# Fitting a nanobody to a PemK/MazF family toxin

The site posed a mixed chemical problem: a binder had to cover aromatic and aliphatic side chains while accommodating nearby carboxylates and exposed backbone. The target was an archaeal toxin of the type II toxin-antitoxin PemK/MazF family, and the binder was a 113-residue nanobody. All structures and outcomes here were computed, so they are plausible but experimentally untested.

Target sequence: MADEPAFERGHVIWHDGLFKTTARPWFVLSDDGHPFHGEEYLVAGVTTTQRPDAIELSETGWVVGGLPEPSYVSPWFVTTLKHADIDQGIGMVTDDLSATVCETVRTYLS

Starting nanobody: DVQLQASGGGSVQAGGSLRLSCVASQNLDRFFGMGWYRQVPGSQRERVALIGVFGAKYAGSVEGRFTISRDNAKNSIYLQMNNLKPEDSAVYYCRAISWEVYWGQGTQVTVSS

Numbering runs sequentially along each chain, without an antibody scheme. Substitutions were always in the binder, and the baseline was the best design so far.

## Trial 1: Arg95 to Ile

Arg95 in CDR3 formed salt bridges with the target's Asp16 and Asp87. After its substitution with Ile, the binder showed a predicted loss in affinity. Ile95 packed against target Leu18, which probably could not repay the lost charge pairing.

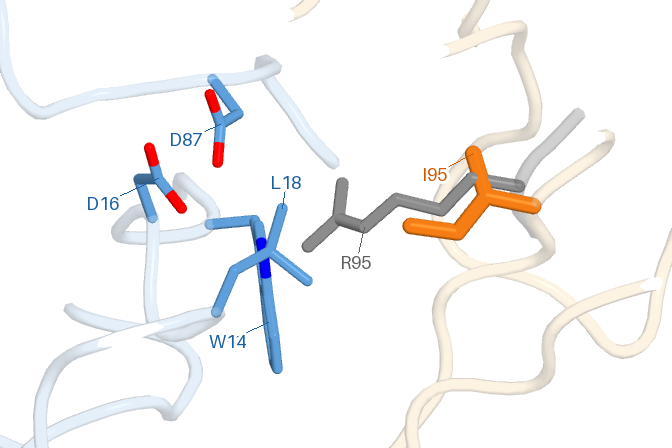
Arg95 to Ile near target Asp16, Leu18 and Asp87, with the old side chain gray, the new one orange and target residues blue. These views use one predicted model apiece and draw its polar contacts as dashes; some don't hold up in repeat predictions, and the text doesn't count them.

## Trial 2: Phe32 to Asp, Ile51 to Trp

Phe32 in CDR1 lay against target Trp14, Leu67, Pro68 and Ile90, while the backbone of Ile51 in CDR2 hydrogen-bonded to target Gln88. Introducing Asp32 and Trp51 sharply lowered predicted affinity. No reliable arrangement of the complex emerged. Either a carboxylate on a nonpolar patch or the bulky indole could have been responsible.

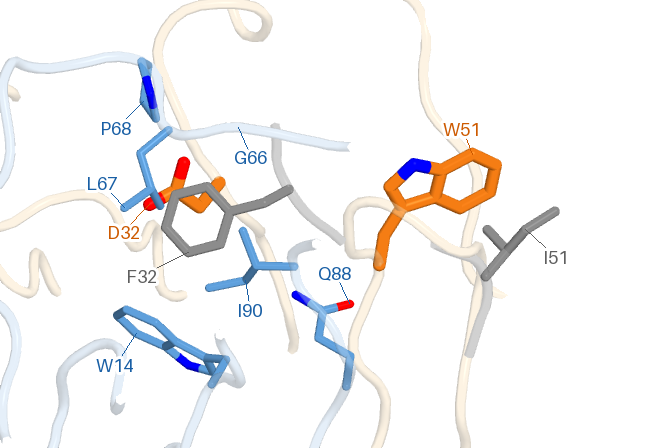
Phe32 to Asp and Ile51 to Trp, with target Trp14, Leu67, Pro68, Gln88 and Ile90.

## Trial 3: Phe32 to Thr, Leu50 to Ile

Phe32 covered that same patch, and Leu50 in CDR2 touched target Met1, Asp87 and Gln88. When Thr32 and Ile50 were introduced, the modelled complex was tighter, and it became the baseline. Thr32 met target Ile90 and hydrogen-bonded to the Gly66 backbone, while Ile50 retained Gln88. The binder's Trp99 gained a hydrogen bond to target Ser71. The loops may have seated better, though neither substitution could be credited alone.

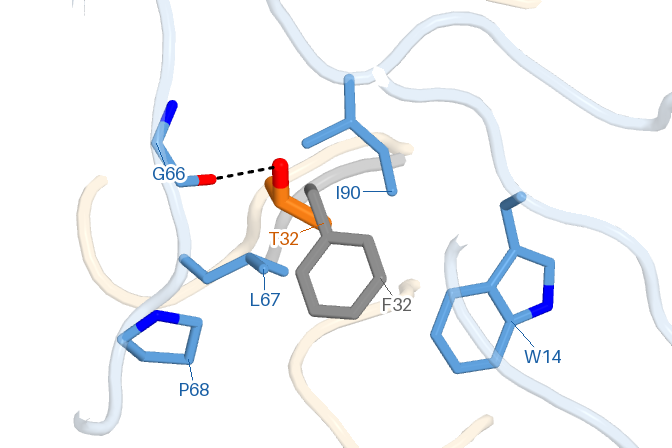
Phe32 to Thr, with target Trp14, Gly66, Leu67, Pro68 and Ile90.

## Trial 4: Val53 to Ala

Val53 in CDR2 rested on target Val64 and Gly65. The predicted outcome with Ala was a gain of affinity, and the substitution was carried forward. Ala53 only grazed the target, but binder Ile97 reached target Gln88 and Trp99 reached Glu69. Trimming the side chain perhaps let CDR3 settle closer.

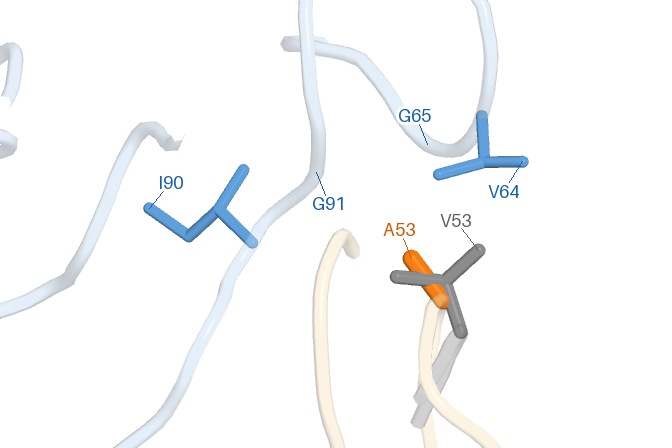
Val53 to Ala, with target Val64, Gly65, Ile90 and Gly91.

## Trial 5: Phe54 to Tyr

Phe54 in CDR2 packed against target His11, Gly89, Gly91 and Met92. Predicted binding with Tyr was far worse than the baseline's. Tyr54 hydrogen-bonded to His11 and the Gly91 backbone, but Met92 dropped away, as did the bond from binder Thr32 to target Gly66. The hydroxyl may have cost more in fit and desolvation than its bonds returned.

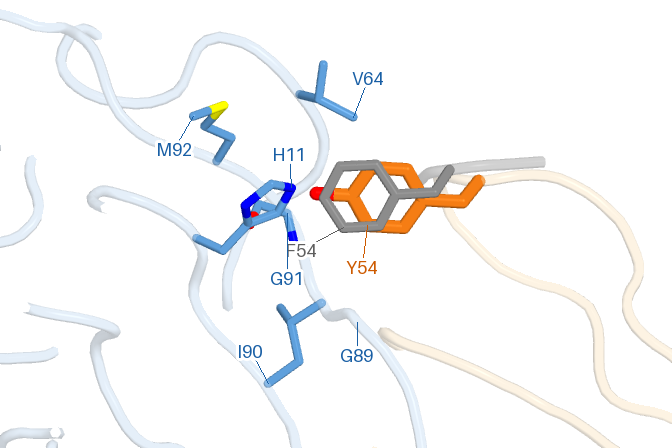
Phe54 to Tyr, with target His11, Gly89, Gly91 and Met92.

## Trial 6: Gly33 to Leu, Tyr58 to Gly

Gly33 in CDR1 and Tyr58 in CDR2 only brushed target Gln88 and Met1, respectively. As a result of placing Leu at 33 and Gly at 58, computed affinity decreased steeply. Leu33 reached target Trp14, Gln88 and Ile90, binder Ile97 lost Gln88, and Gly58 made no lasting contact. Crowding at 33 or added flexibility at 58 could have contributed.

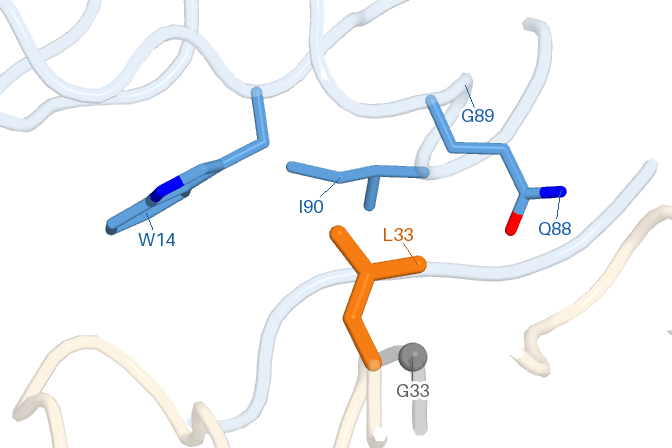
Gly33 to Leu, with target Trp14, Gln88, Gly89 and Ile90.

## Trial 7: Ile50 to Pro, Ile97 to Arg

Ile50 touched target Met1 and Gln88, and Ile97 in CDR3 touched Trp14 and Gln88. After substitution with Pro50 and Arg97, the binder showed a predicted loss in affinity. Pro50 shifted to target Asp87, while Arg97 kept only Trp14. Both had left Gln88, suggesting that packing around it mattered.

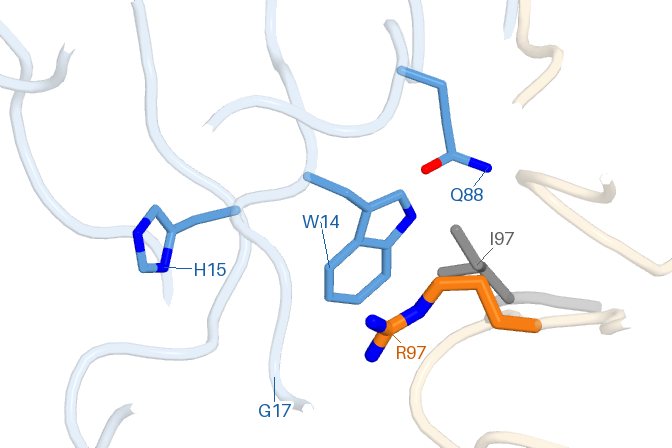
Ile97 to Arg, with target Trp14, His15, Gly17 and Gln88.

## Trial 8: Gly52 to Asp, Tyr58 to Ser

Gly52 in CDR2 made slight contact with target Gln88, as Tyr58 did with Met1. Introducing Asp52 and Ser58 raised predicted affinity, and both entered the baseline. Asp52 packed against target Gly89 and hydrogen-bonded to its backbone, while Ser58 stayed peripheral. The backbone of binder Met34 also bonded to Gln88. Anchoring this target strand plausibly outweighed losing the salt bridge from binder Arg95 to Asp87, although the substitutions were not tested separately.

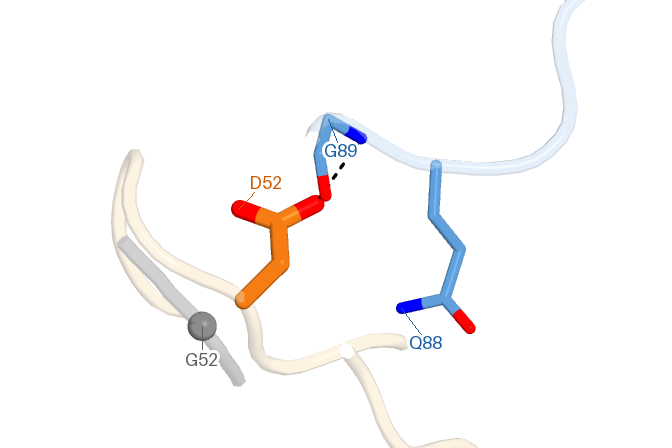
Gly52 to Asp, with target Gln88 and Gly89.

## Trial 9: Ile50 to Asp, Phe54 to Trp

Ile50 lay against target Met1 and Gln88, and Phe54 against His11, Gly89 and Gly91. When Asp50 and Trp54 were introduced, the modelled complex was much weaker. Trp54 added target Ile90, but Asp50 lost Met1, and binder Lys57 left Met1 and Glu4. An oversized ring or extra charge near an acidic surface may have been the cause.

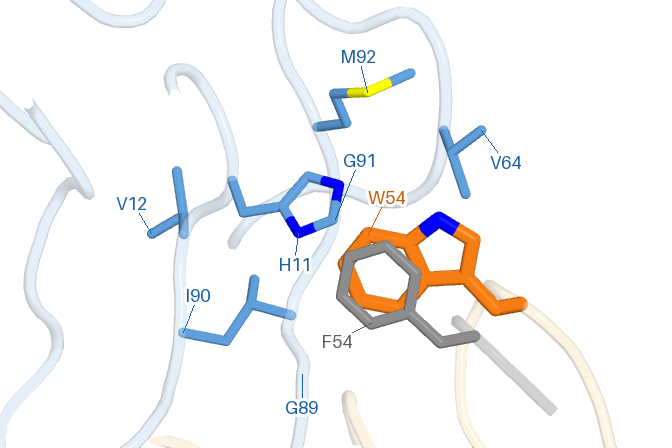
Phe54 to Trp, with target His11, Gly89, Ile90 and Gly91.

## Trial 10: Phe54 to Gly

Phe54 again started against target His11, Gly89 and Gly91. The predicted outcome with Gly was a large loss of affinity. Gly54 held no stable contact, and binder Met34 lost its bond to target Gln88. Together with the Tyr result, this suggested a close fit for an unadorned phenyl ring.

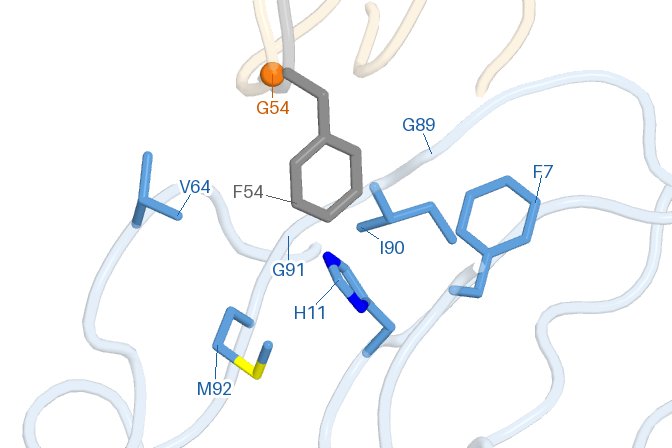
Phe54 to Gly, with target His11, Gly89 and Gly91.

## Trial 11: Ser98 to Glu

Ser98 in CDR3 skimmed target Trp14 and Pro68. Predicted binding with Glu was worse than the baseline's. Glu98 remained marginal, but neighbouring Trp99 lost target Val46 and Glu69, so the cost was possibly indirect.

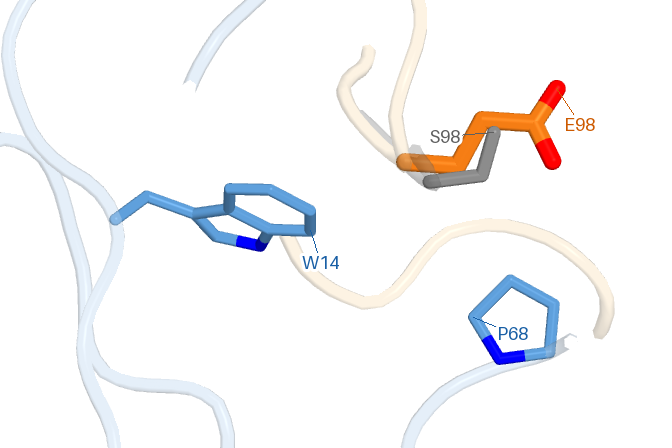
Ser98 to Glu, with target Trp14 and Pro68.

## Trial 12: Thr32 to Val

Thr32 now packed against target Leu67 and Ile90. With Val in its place, computed affinity roughly held, and the baseline kept Thr. The similarly shaped Val32 made the same contacts, implying that the hydroxyl was dispensable by this stage.

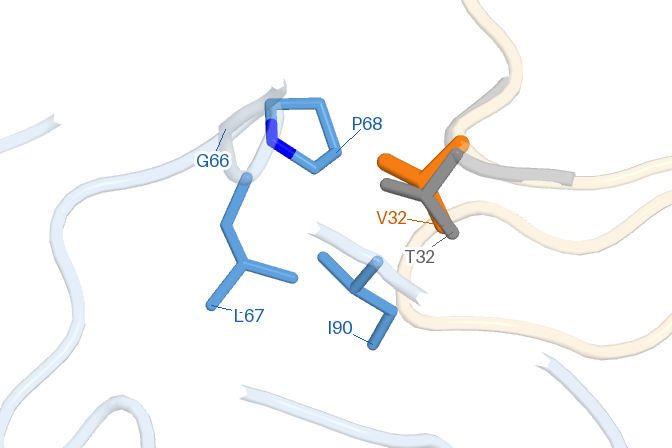
Thr32 to Val, with target Leu67 and Ile90.

## Trial 13: Thr32 to Ile, Gly33 to Phe

Thr32 touched target Leu67 and Ile90, while Gly33 grazed Gln88. After substitution with Ile32 and Phe33, the binder showed a large predicted loss in affinity. The model could not place it confidently, perhaps because the enlarged CDR1 no longer fitted.

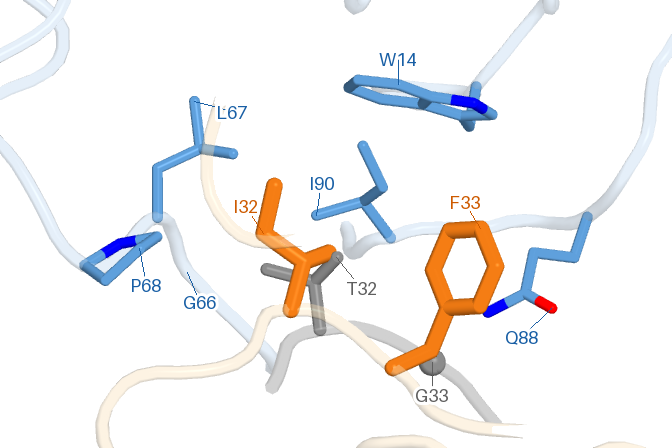
Thr32 to Ile and Gly33 to Phe, with target Leu67, Gln88 and Ile90.

## Trial 14: Arg30 to Lys, Gly33 to Leu

In CDR1, Arg30 lightly touched target Pro68, and Gly33 lay beside Gln88. Introducing Lys30 and Leu33 lowered predicted affinity. Lys30 stayed peripheral, while Leu33 again met target Trp14, Gln88 and Ile90, and binder Ile97 again lost Gln88. This repetition pointed toward crowding by leucine without isolating it.

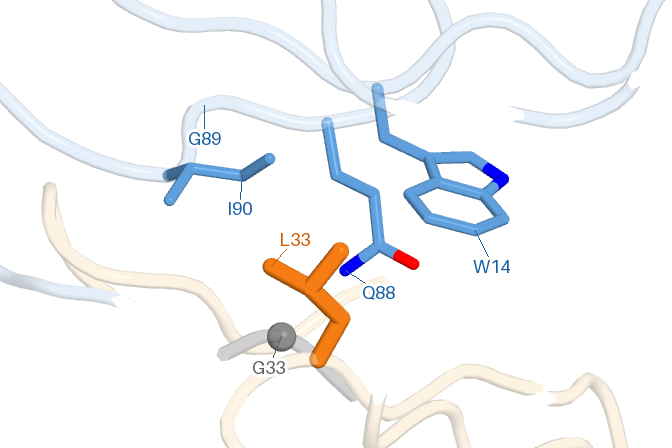
Gly33 to Leu, with target Trp14, Gln88, Gly89 and Ile90.

## Trial 15: Gly33 to Phe

Gly33 had only its faint contact with target Gln88. When Phe alone was introduced, the modelled complex was much weaker. Phe33 packed against Gln88, and binder Lys57 lost target Met1. These small shifts hardly explained the drop, but every enlargement tried at 33 was consistent with a need for glycine's size or backbone freedom.

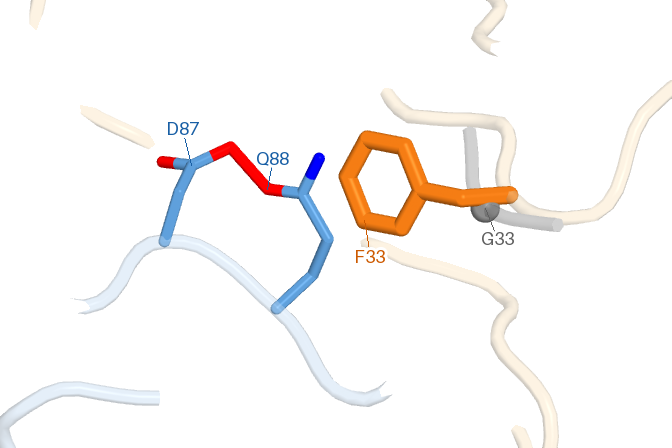
Gly33 to Phe, with target Asp87 and Gln88.

## Trial 16: Val101 to Glu

Val101 in CDR3 rested on target Trp14. The predicted outcome with Glu was a loss of affinity. Glu101 gave up that packing and sat near target Asp16, where the carboxylates probably repelled each other.

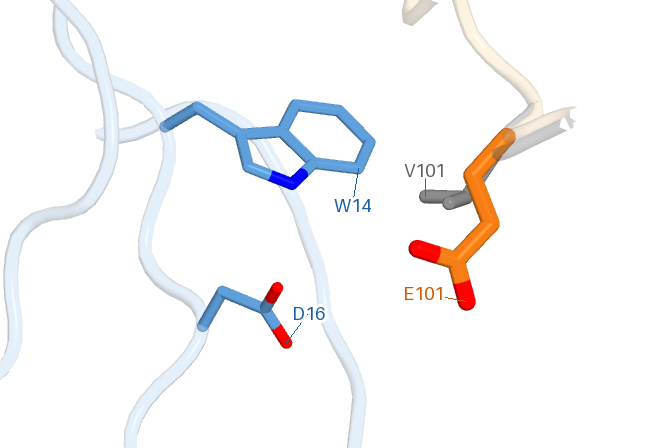
Val101 to Glu, with target Trp14 and Asp16.

## Trial 17: Ser98 to Leu, Trp99 to Tyr

Ser98 skimmed target Trp14 and Pro68. Trp99 nestled among target Pro25, Val46, Thr47, Thr48, Leu67, Pro68 and Glu69, hydrogen-bonding to Ser71. Predicted binding with Leu98 and Tyr99 was worse than the baseline's. Leu98 packed on Pro68. Tyr99 kept the Ser71 bond and gained Trp14 and a backbone bond to target Ala23, but lost Val46, Thr47 and Glu69. The smaller ring may have filled the pocket less well, though Leu98 could also have contributed.

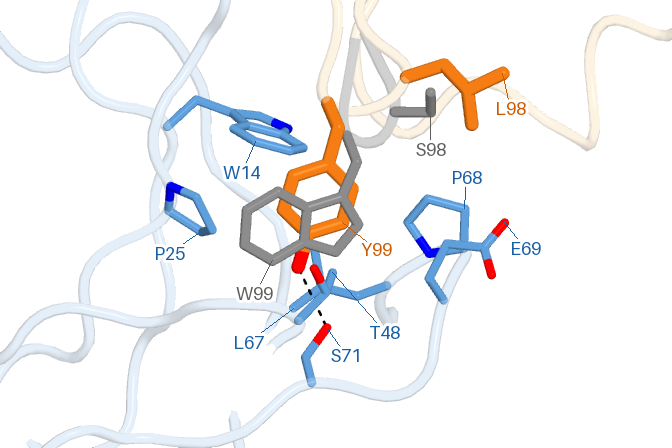
Ser98 to Leu and Trp99 to Tyr, with target Trp14, Pro25, Leu67, Pro68 and Ser71.

## Trial 18: Asp52 to Ile, Ser58 to Val

Asp52 hydrogen-bonded to the target's Gly89 backbone, and Ser58 brushed Met1. As a result of introducing Ile52 and Val58, computed affinity decreased steeply. No dependable binding geometry emerged. Isoleucine's inability to form that side-chain bond was a plausible contributor.

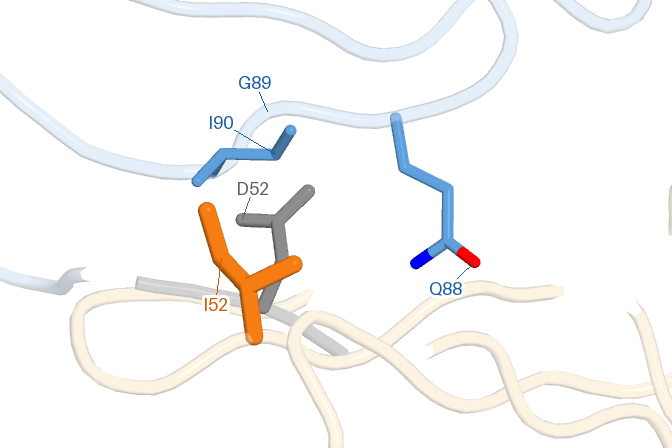
Asp52 to Ile laid onto the earlier design's pose, with target Gln88, Gly89 and Ile90.

## Trial 19: Asp52 to Gln

Asp52 both touched and hydrogen-bonded to target Gly89. After its substitution with Gln, the binder showed a large predicted loss in affinity. Gln52 kept the bond and also packed against target Gln88, but binder Met34 lost its backbone bond to that residue. A hydrogen bond alone seemed insufficient, so aspartate's short reach or charge probably mattered too.

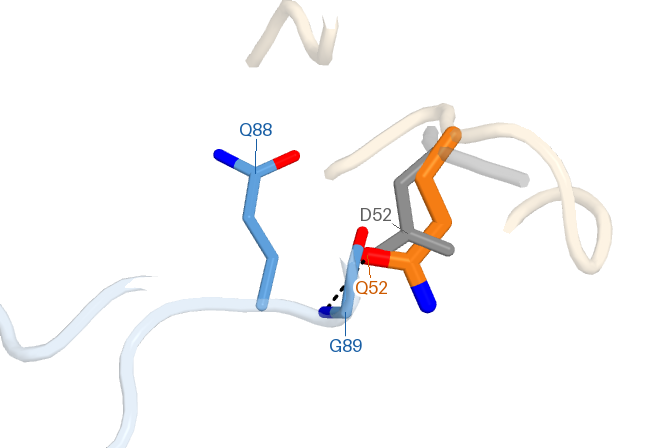
Asp52 to Gln, with target Gln88 and Gly89.

## What the predictions favored

The best design came from trial 8 and carried Phe32 to Thr, Leu50 to Ile, Gly52 to Asp, Val53 to Ala and Tyr58 to Ser. It was predicted to bind far better than the starting nanobody, with a confidently modelled interface.

Final nanobody: DVQLQASGGGSVQAGGSLRLSCVASQNLDRFTGMGWYRQVPGSQRERVAIIDAFGAKSAGSVEGRFTISRDNAKNSIYLQMNNLKPEDSAVYYCRAISWEVYWGQGTQVTVSS

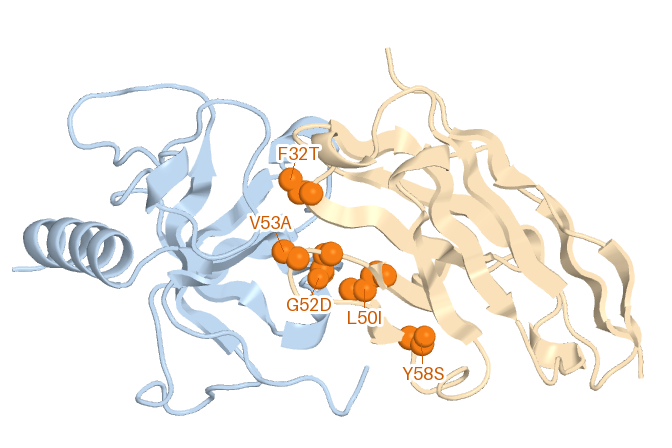
The final complex, with the target pale blue, the binder pale orange and side chains differing from the start as orange spheres.

The predictions favored close complementarity along the target's Gln88 to Gly91 strand: binder Phe54 against His11 and the glycines, short Asp52 bonded to Gly89, and Ile50, Ile97 and the Met34 backbone around Gln88. In CDR3, they favored Trp99 in the pocket by target Pro25 and Leu67, positive Arg95 against Asp16, and nonpolar Val101 on Trp14. Compact side chains suited the adjoining binder positions, with Thr or Val at 32, Gly at 33, Ala at 53 and Ser at 98.

They disfavored bulk at 33, replacing the phenyl ring at 54, longer or nonpolar residues at 52, and glutamate at 98 or 101. Added contacts often accompanied weaker predicted binding, so a new interaction was best judged alongside those it displaced.